# A minibinder against a DUF1801 protein

The target is a DUF1801 domain-containing protein from the Terrabacteria group, of which this sequence may cover just one domain. Its site is a stretch of β-strands flanked by loops.

Target sequence: MAAPTTVDEYMAALPPERRAAVEHLRQTVRAAAPEATETISYLMPAFRTHGQFLVSFAAFKNHYSLFPASEAVIEALGEALTPYLAGKGTIRFPADTPIPTAIVTKIVKVRLAENEARAASEEVGERPRIPARTHPSEV

Starting binder, 68 residues: ESIKERIKELIKKIMEALEELEERGAGEQPVEEFEFFLEDLRDMDPEEVLEYLEELLKMLEKEIEEAQ

A model of the two together, with the target as the first chain:
Amino acid sequence: MAAPTTVDEYMAALPPERRAAVEHLRQTVRAAAPEATETISYLMPAFRTHGQFLVSFAAFKNHYSLFPASEAVIEALGEALTPYLAGKGTIRFPADTPIPTAIVTKIVKVRLAENEARAASEEVGERPRIPARTHPSEV
Amino acid sequence: ESIKERIKELIKKIMEALEELEERGAGEQPVEEFEFFLEDLRDMDPEEVLEYLEELLKMLEKEIEEAQ
């Protein structure tokens, strides 16, 4: 199967050890965000609340990636997140170490709060229209 | 070296496909969030990245066909 359309299909394509870890991630997200809907986006398991992207994750050869590490996530978790940050927007968990349930739960709860705040702004018509490039760099 | 050039080409095509899907009202995710994921890929095994991006582009091209 080239492109999964469900998380079950995604997991069926993984080696058994990766499948167990991804199932643990999936259940941790569901426990922290029971209202979230589950889908596949960018070939990865993804969750949404209030029509907005909540988190996604993927298994790679040597790690699991969790997206996004938003500014709110980084601020809220602080140094607890530092060992797992990769670049500016990814959290990585080494494949040879148990995924830290408490860290994942905190990430999801911060993302929930962000999505609830965005949903409240949309109800009052304060939806941002700009695809925000917030840095003035030459990018 | 040529694998890294192929990766750059794939990322460009993926971004174009995402923009096309968004213009057709078929996009699922904001393009900006995918850019964070792209930074993660830079530190990964290039062959693993290549395989993933090729599969992603194939999926997006299929979605474009189905949106027509």

The target's strands present M44, F53, F60, F67 and R92, while its loops supply Y42, L43, K61 and K88–T90. The binder meets them mainly through helices 2 and 3 and the loop preceding helix 2. Every structure and binding effect here is computed rather than measured. Substitutions always refer to the binder, and each variant is compared with the working design, the best found up to that point.

## The loop and helix 3

Predicted binding after E28L is essentially unchanged. The binder's loop glutamate only grazes target R48, and leucine finds no stable partner. Binder M44 also loses touch with target H63, at no evident cost. The starting sequence remains the working design.

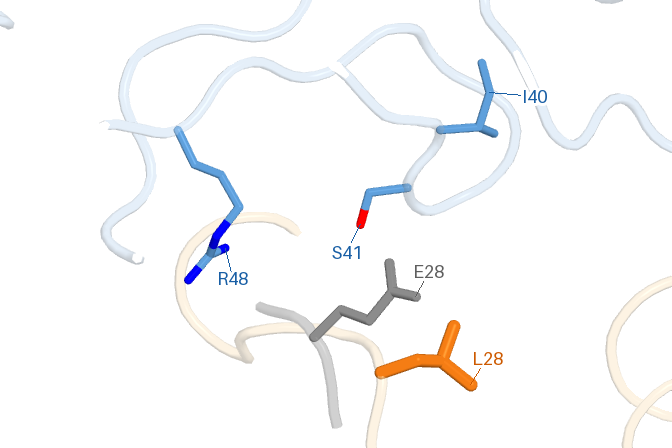
E28L near target I40, S41 and R48, with the old side chain gray, the new one orange and target residues blue. The close-ups each come from a single predicted structure, whose polar contacts are dashed; some don't hold up in repeat predictions, and the text doesn't count them.

The Y52W variant, modelled with the target, seems no different as a binder. In helix 3, tyrosine hydrogen-bonds to the backbone of target Y42 and rests against L43. Tryptophan does both and also reaches target M44 and F60, while binder F37 picks up Y42. The extra contact brings no apparent benefit, so tyrosine stays.

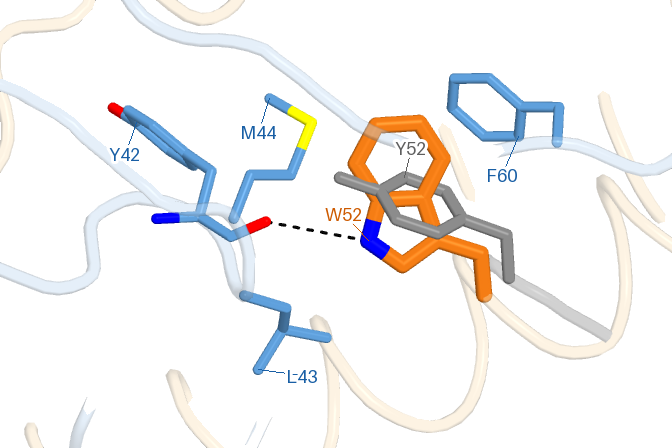
Y52W with target Y42, L43, M44 and F60.

For E48N, the model indicates impaired binding. This helix 3 glutamate lies along target F60 and K61 and hydrogen-bonds to the K61 backbone; with asparagine, the binder cannot be placed reliably. A shorter, neutral side chain may be unable to make that bond, and the substitution is dropped.

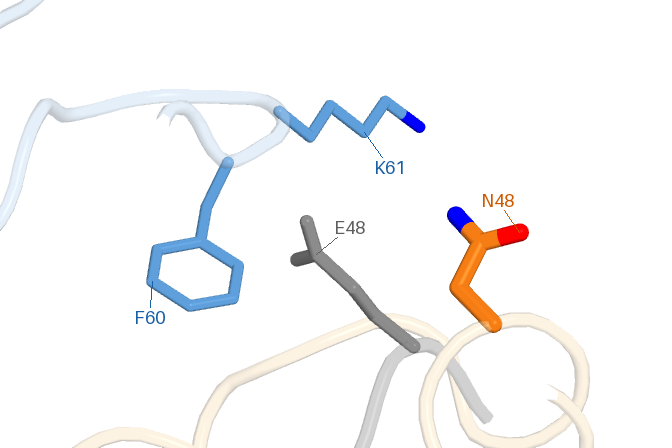
E48N beside target F60 and K61.

After E28G + Q29K + E39Y + E48Q, predicted binding falls sharply, and the variant is discarded. Binder E28 and E39 are peripheral, but Q29 hydrogen-bonds to target S41 and Y42, and E48 holds the K61 backbone. Disturbing either could matter, though without a trustworthy complex I cannot apportion the loss.

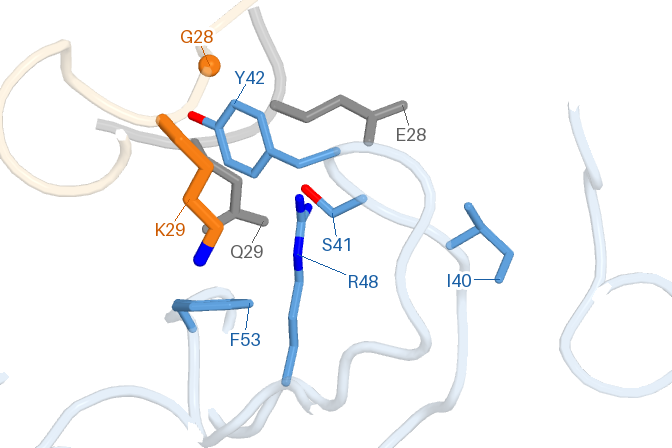
Q29K and E28G, laid onto the earlier design's pose, near target S41, Y42, R48 and F53.

## The rim and the patch around target L43

The D43G variant appears to bind much as before in the model. This helix 2 aspartate merely brushes target R92, and glycine makes no lasting contact, so there is probably little to lose. The working design stands.

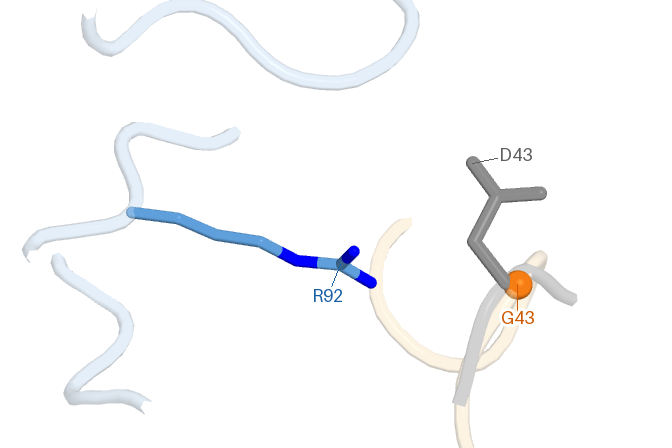
D43G beside target R92.

Modelling E28Q + E35Q + E39K + Y52F also gives unaltered binding, and it is not adopted. The first three positions have little or no contact before or after. Phenylalanine gives up the hydrogen bond to target Y42 but lies against target L43, M44 and F60, which suggests that a ring can serve here without the hydroxyl.

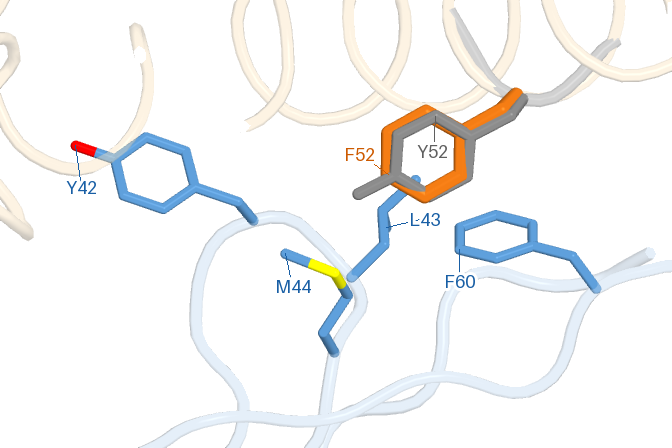
Y52F with target Y42, L43, M44 and F60.

With E28Q alone, binding is predicted to stay about level. Neutralizing this loop residue removes only its glancing contact with target R48, so the charge seems to count for little in this design. Glutamate stays.

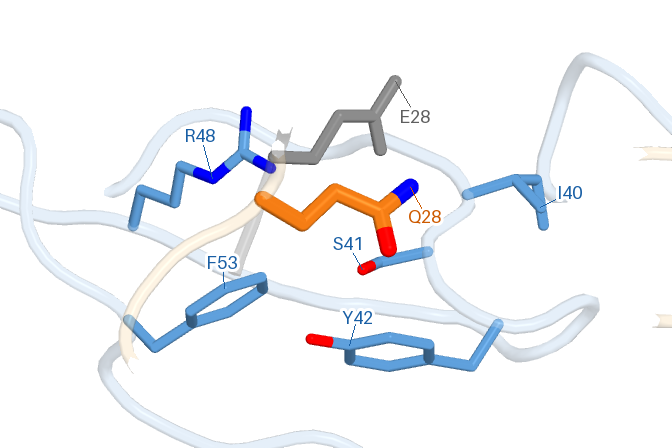
E28Q near target S41, Y42 and R48.

The modelled L56M variant seems neither stronger nor weaker. Leucine in helix 3 covers target Y42 and L43; methionine keeps only Y42, and binder F37 slips off target F67. The position apparently tolerates another hydrophobic shape, but leucine is retained.

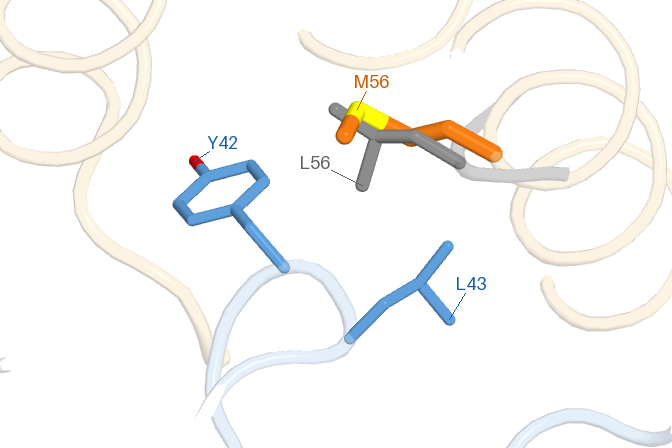
L56M against target Y42 and L43.

The calculation for E32D shows no real shift in binding. Neither acid at this helix 2 position engages the target consistently, so shortening it has little to act on. It is not carried forward.

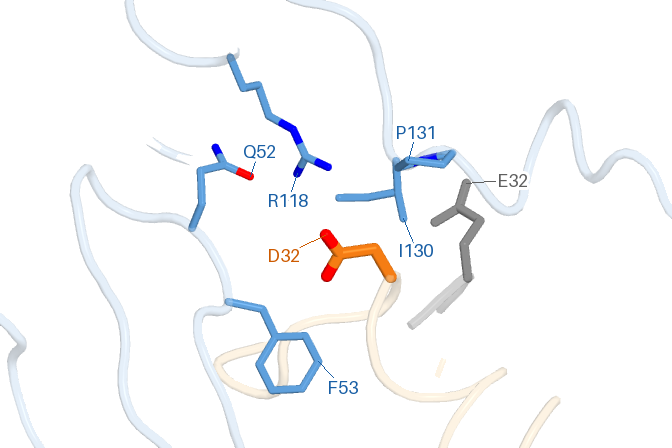
E32D, with the old binder laid onto the new pose, near target Q52, F53 and R118.

Predicted binding after Y52Q is reduced, and tyrosine is kept. Its contacts with target Y42 and L43 give way to an uncertain placement of the whole binder. Glutamine can donate a hydrogen bond but has no ring. Since tryptophan and phenylalanine are tolerated, I infer that broad hydrophobic surface is what this patch needs.

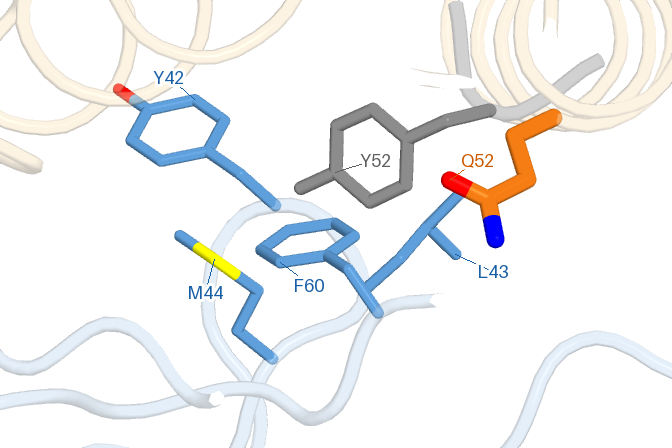
Y52Q near target Y42, L43, M44 and F60.

## Helix 2 and the target's K88–T90 loop

The E33K + F36Y + D43G + E48Y variant looks a far weaker binder in the model and is set aside. Beforehand, binder E33 leans on target F53, F36 on G89, and E48 on F60 and K61; afterwards no dependable arrangement emerges. D43G is harmless alone, which points toward the other substitutions without separating them.

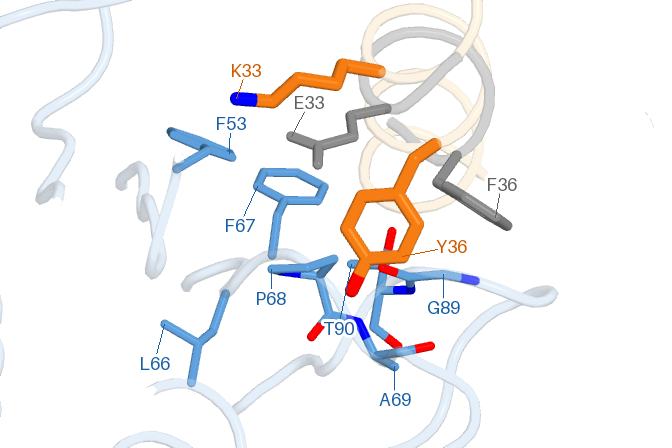
F36Y and E33K, laid onto the earlier design's pose, near target F53, F67, P68 and G89.

For E32M + F36Y + D45V + E48R, the model indicates severely impaired binding, so this too is discarded. Binder E32 has no regular partner and D45 only skims target K61, whereas E48R puts a positive charge beside that lysine. Repulsion is plausible, but the complex is unresolved and F36Y is an equally untested suspect on its own.

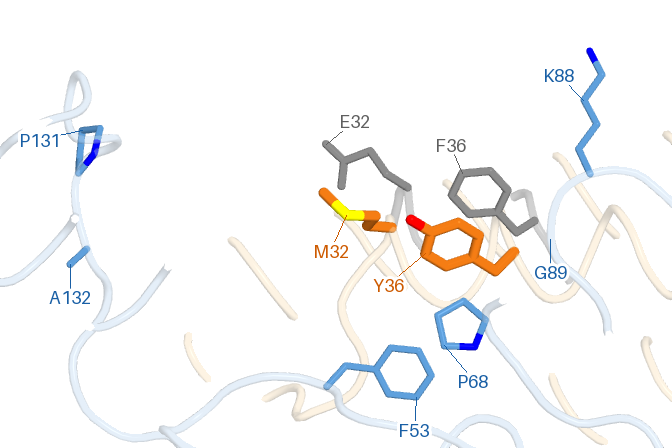
F36Y and E32M near target F53, K88 and G89.

After F36N, predicted binding improves greatly. Phenylalanine sits against target G89, while the smaller, polar asparagine contacts K88. Elsewhere on helix 2, binder E33 gains target P68 and binder F34 gains target M44 and F67, although binder D40 loses its hydrogen bond to target S65 and its salt bridge to R92. My reading is that removing a bulky ring beside the loop lets the helix settle onto the hydrophobic strands. This becomes the working design.

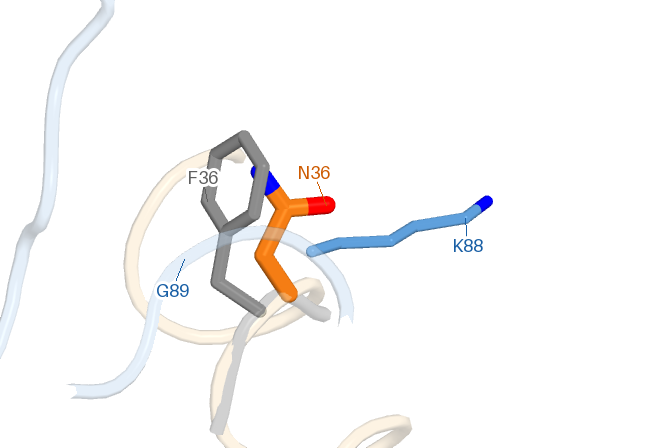
F36N beside target K88 and G89.

## Around target Y42, F53 and F67

Modelled in the complex, the Q29I variant seems a stronger binder, and it becomes the working design. By now the loop glutamine touches target S41, Y42 and F53 without its original hydrogen bonds. Isoleucine keeps those neighbours and adds F67, and a branched hydrocarbon probably suits these rings better than an amide. Binder E28 also moves against target S41 and Y42, hydrogen-bonding to the latter through its backbone, while binder E33 leaves target F53 and D40 leaves K88.

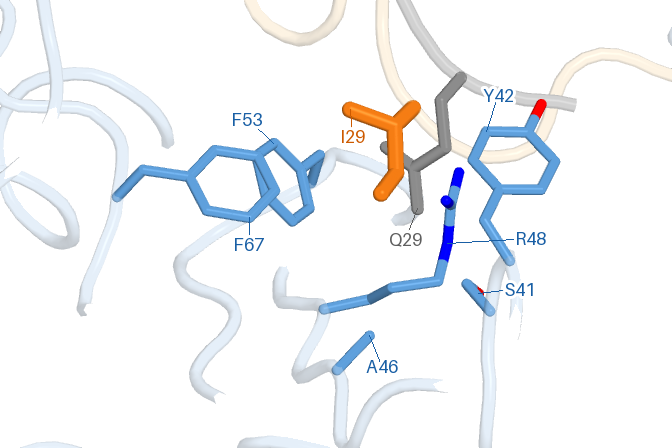
Q29I among target S41, Y42, F53 and F67.

The prediction for E63Q is unaltered binding. Glutamate at this helix 3 position has no settled contact, and glutamine only just reaches target Y42, presumably too lightly to matter. The working design is unchanged.

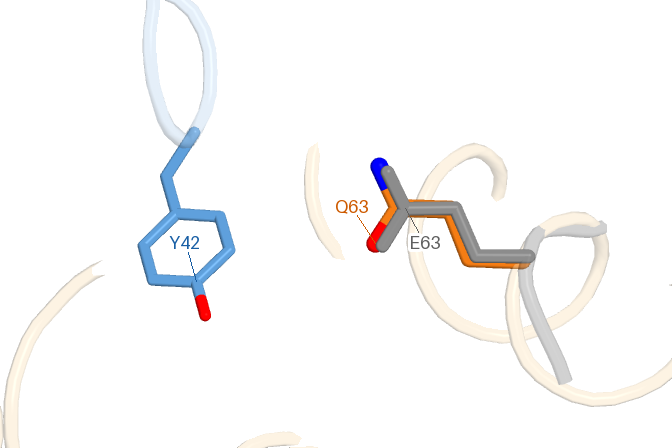
E63Q near target Y42.

With E33I + F34M + D40S + E63Q, predicted binding improves, and all four are carried forward. At binder position 33, isoleucine trades a salt bridge with target R111 for contact with F53 and F67, keeping P68. Methionine covers target Y42, M44 and F67 as phenylalanine did. Serine gives up the aspartate's hydrogen bonds to target K88–T90, but still touches T90 and keeps a backbone hydrogen bond to R92. Binder N36 loses target K88, and Q63 again grazes Y42. Better hydrophobic coverage is a plausible explanation, but no single substitution can be credited.

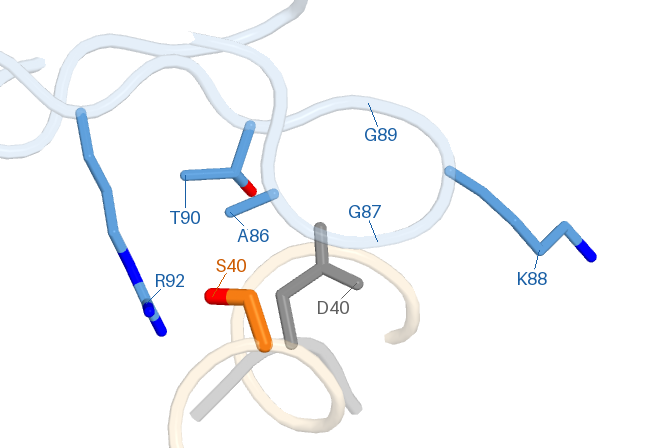
D40S beside target K88, G89, T90 and R92.

## What this target wants

The best design overall carries Q29I + E33I + F34M + F36N + D40S + E63Q. It is predicted to bind far better than the start, with a confidently modelled interface.

Final binder: ESIKERIKELIKKIMEALEELEERGAGEIPVEIMENFLESLRDMDPEEVLEYLEELLKMLEKQIEEAQ

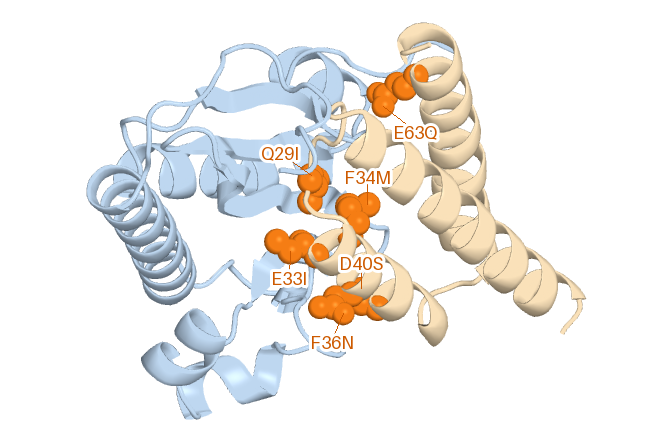
The whole final complex, with the target pale blue, the binder pale orange and side chains that differ from the start as orange spheres.

The predictions favor a continuous hydrophobic face, with binder I29, I33, M34 and F37 spread over target Y42, M44, F53, F60 and F67. Of these, only isoleucine at 29 is shown to help by itself. Binder L18, L56, M59 and L60 further surround target Y42.

They also favor an aromatic ring at binder position 52, against target L43, and glutamate at 48, beside target F60 and K61. Position 36, facing the target's K88–T90 loop, does best with small, polar asparagine. Binder D43 and D45 end up in salt bridges with target R92 and K61, though neither is shown to be necessary.

The things to avoid are a bulky ring at binder position 36, glutamine in place of the ring at 52, and replacing E48: every variant that does the latter is predicted to bind worse, though only E48N tests it alone. Isolated substitutions at the rim, at 28, 32, 43 and 63, offer no predicted gain.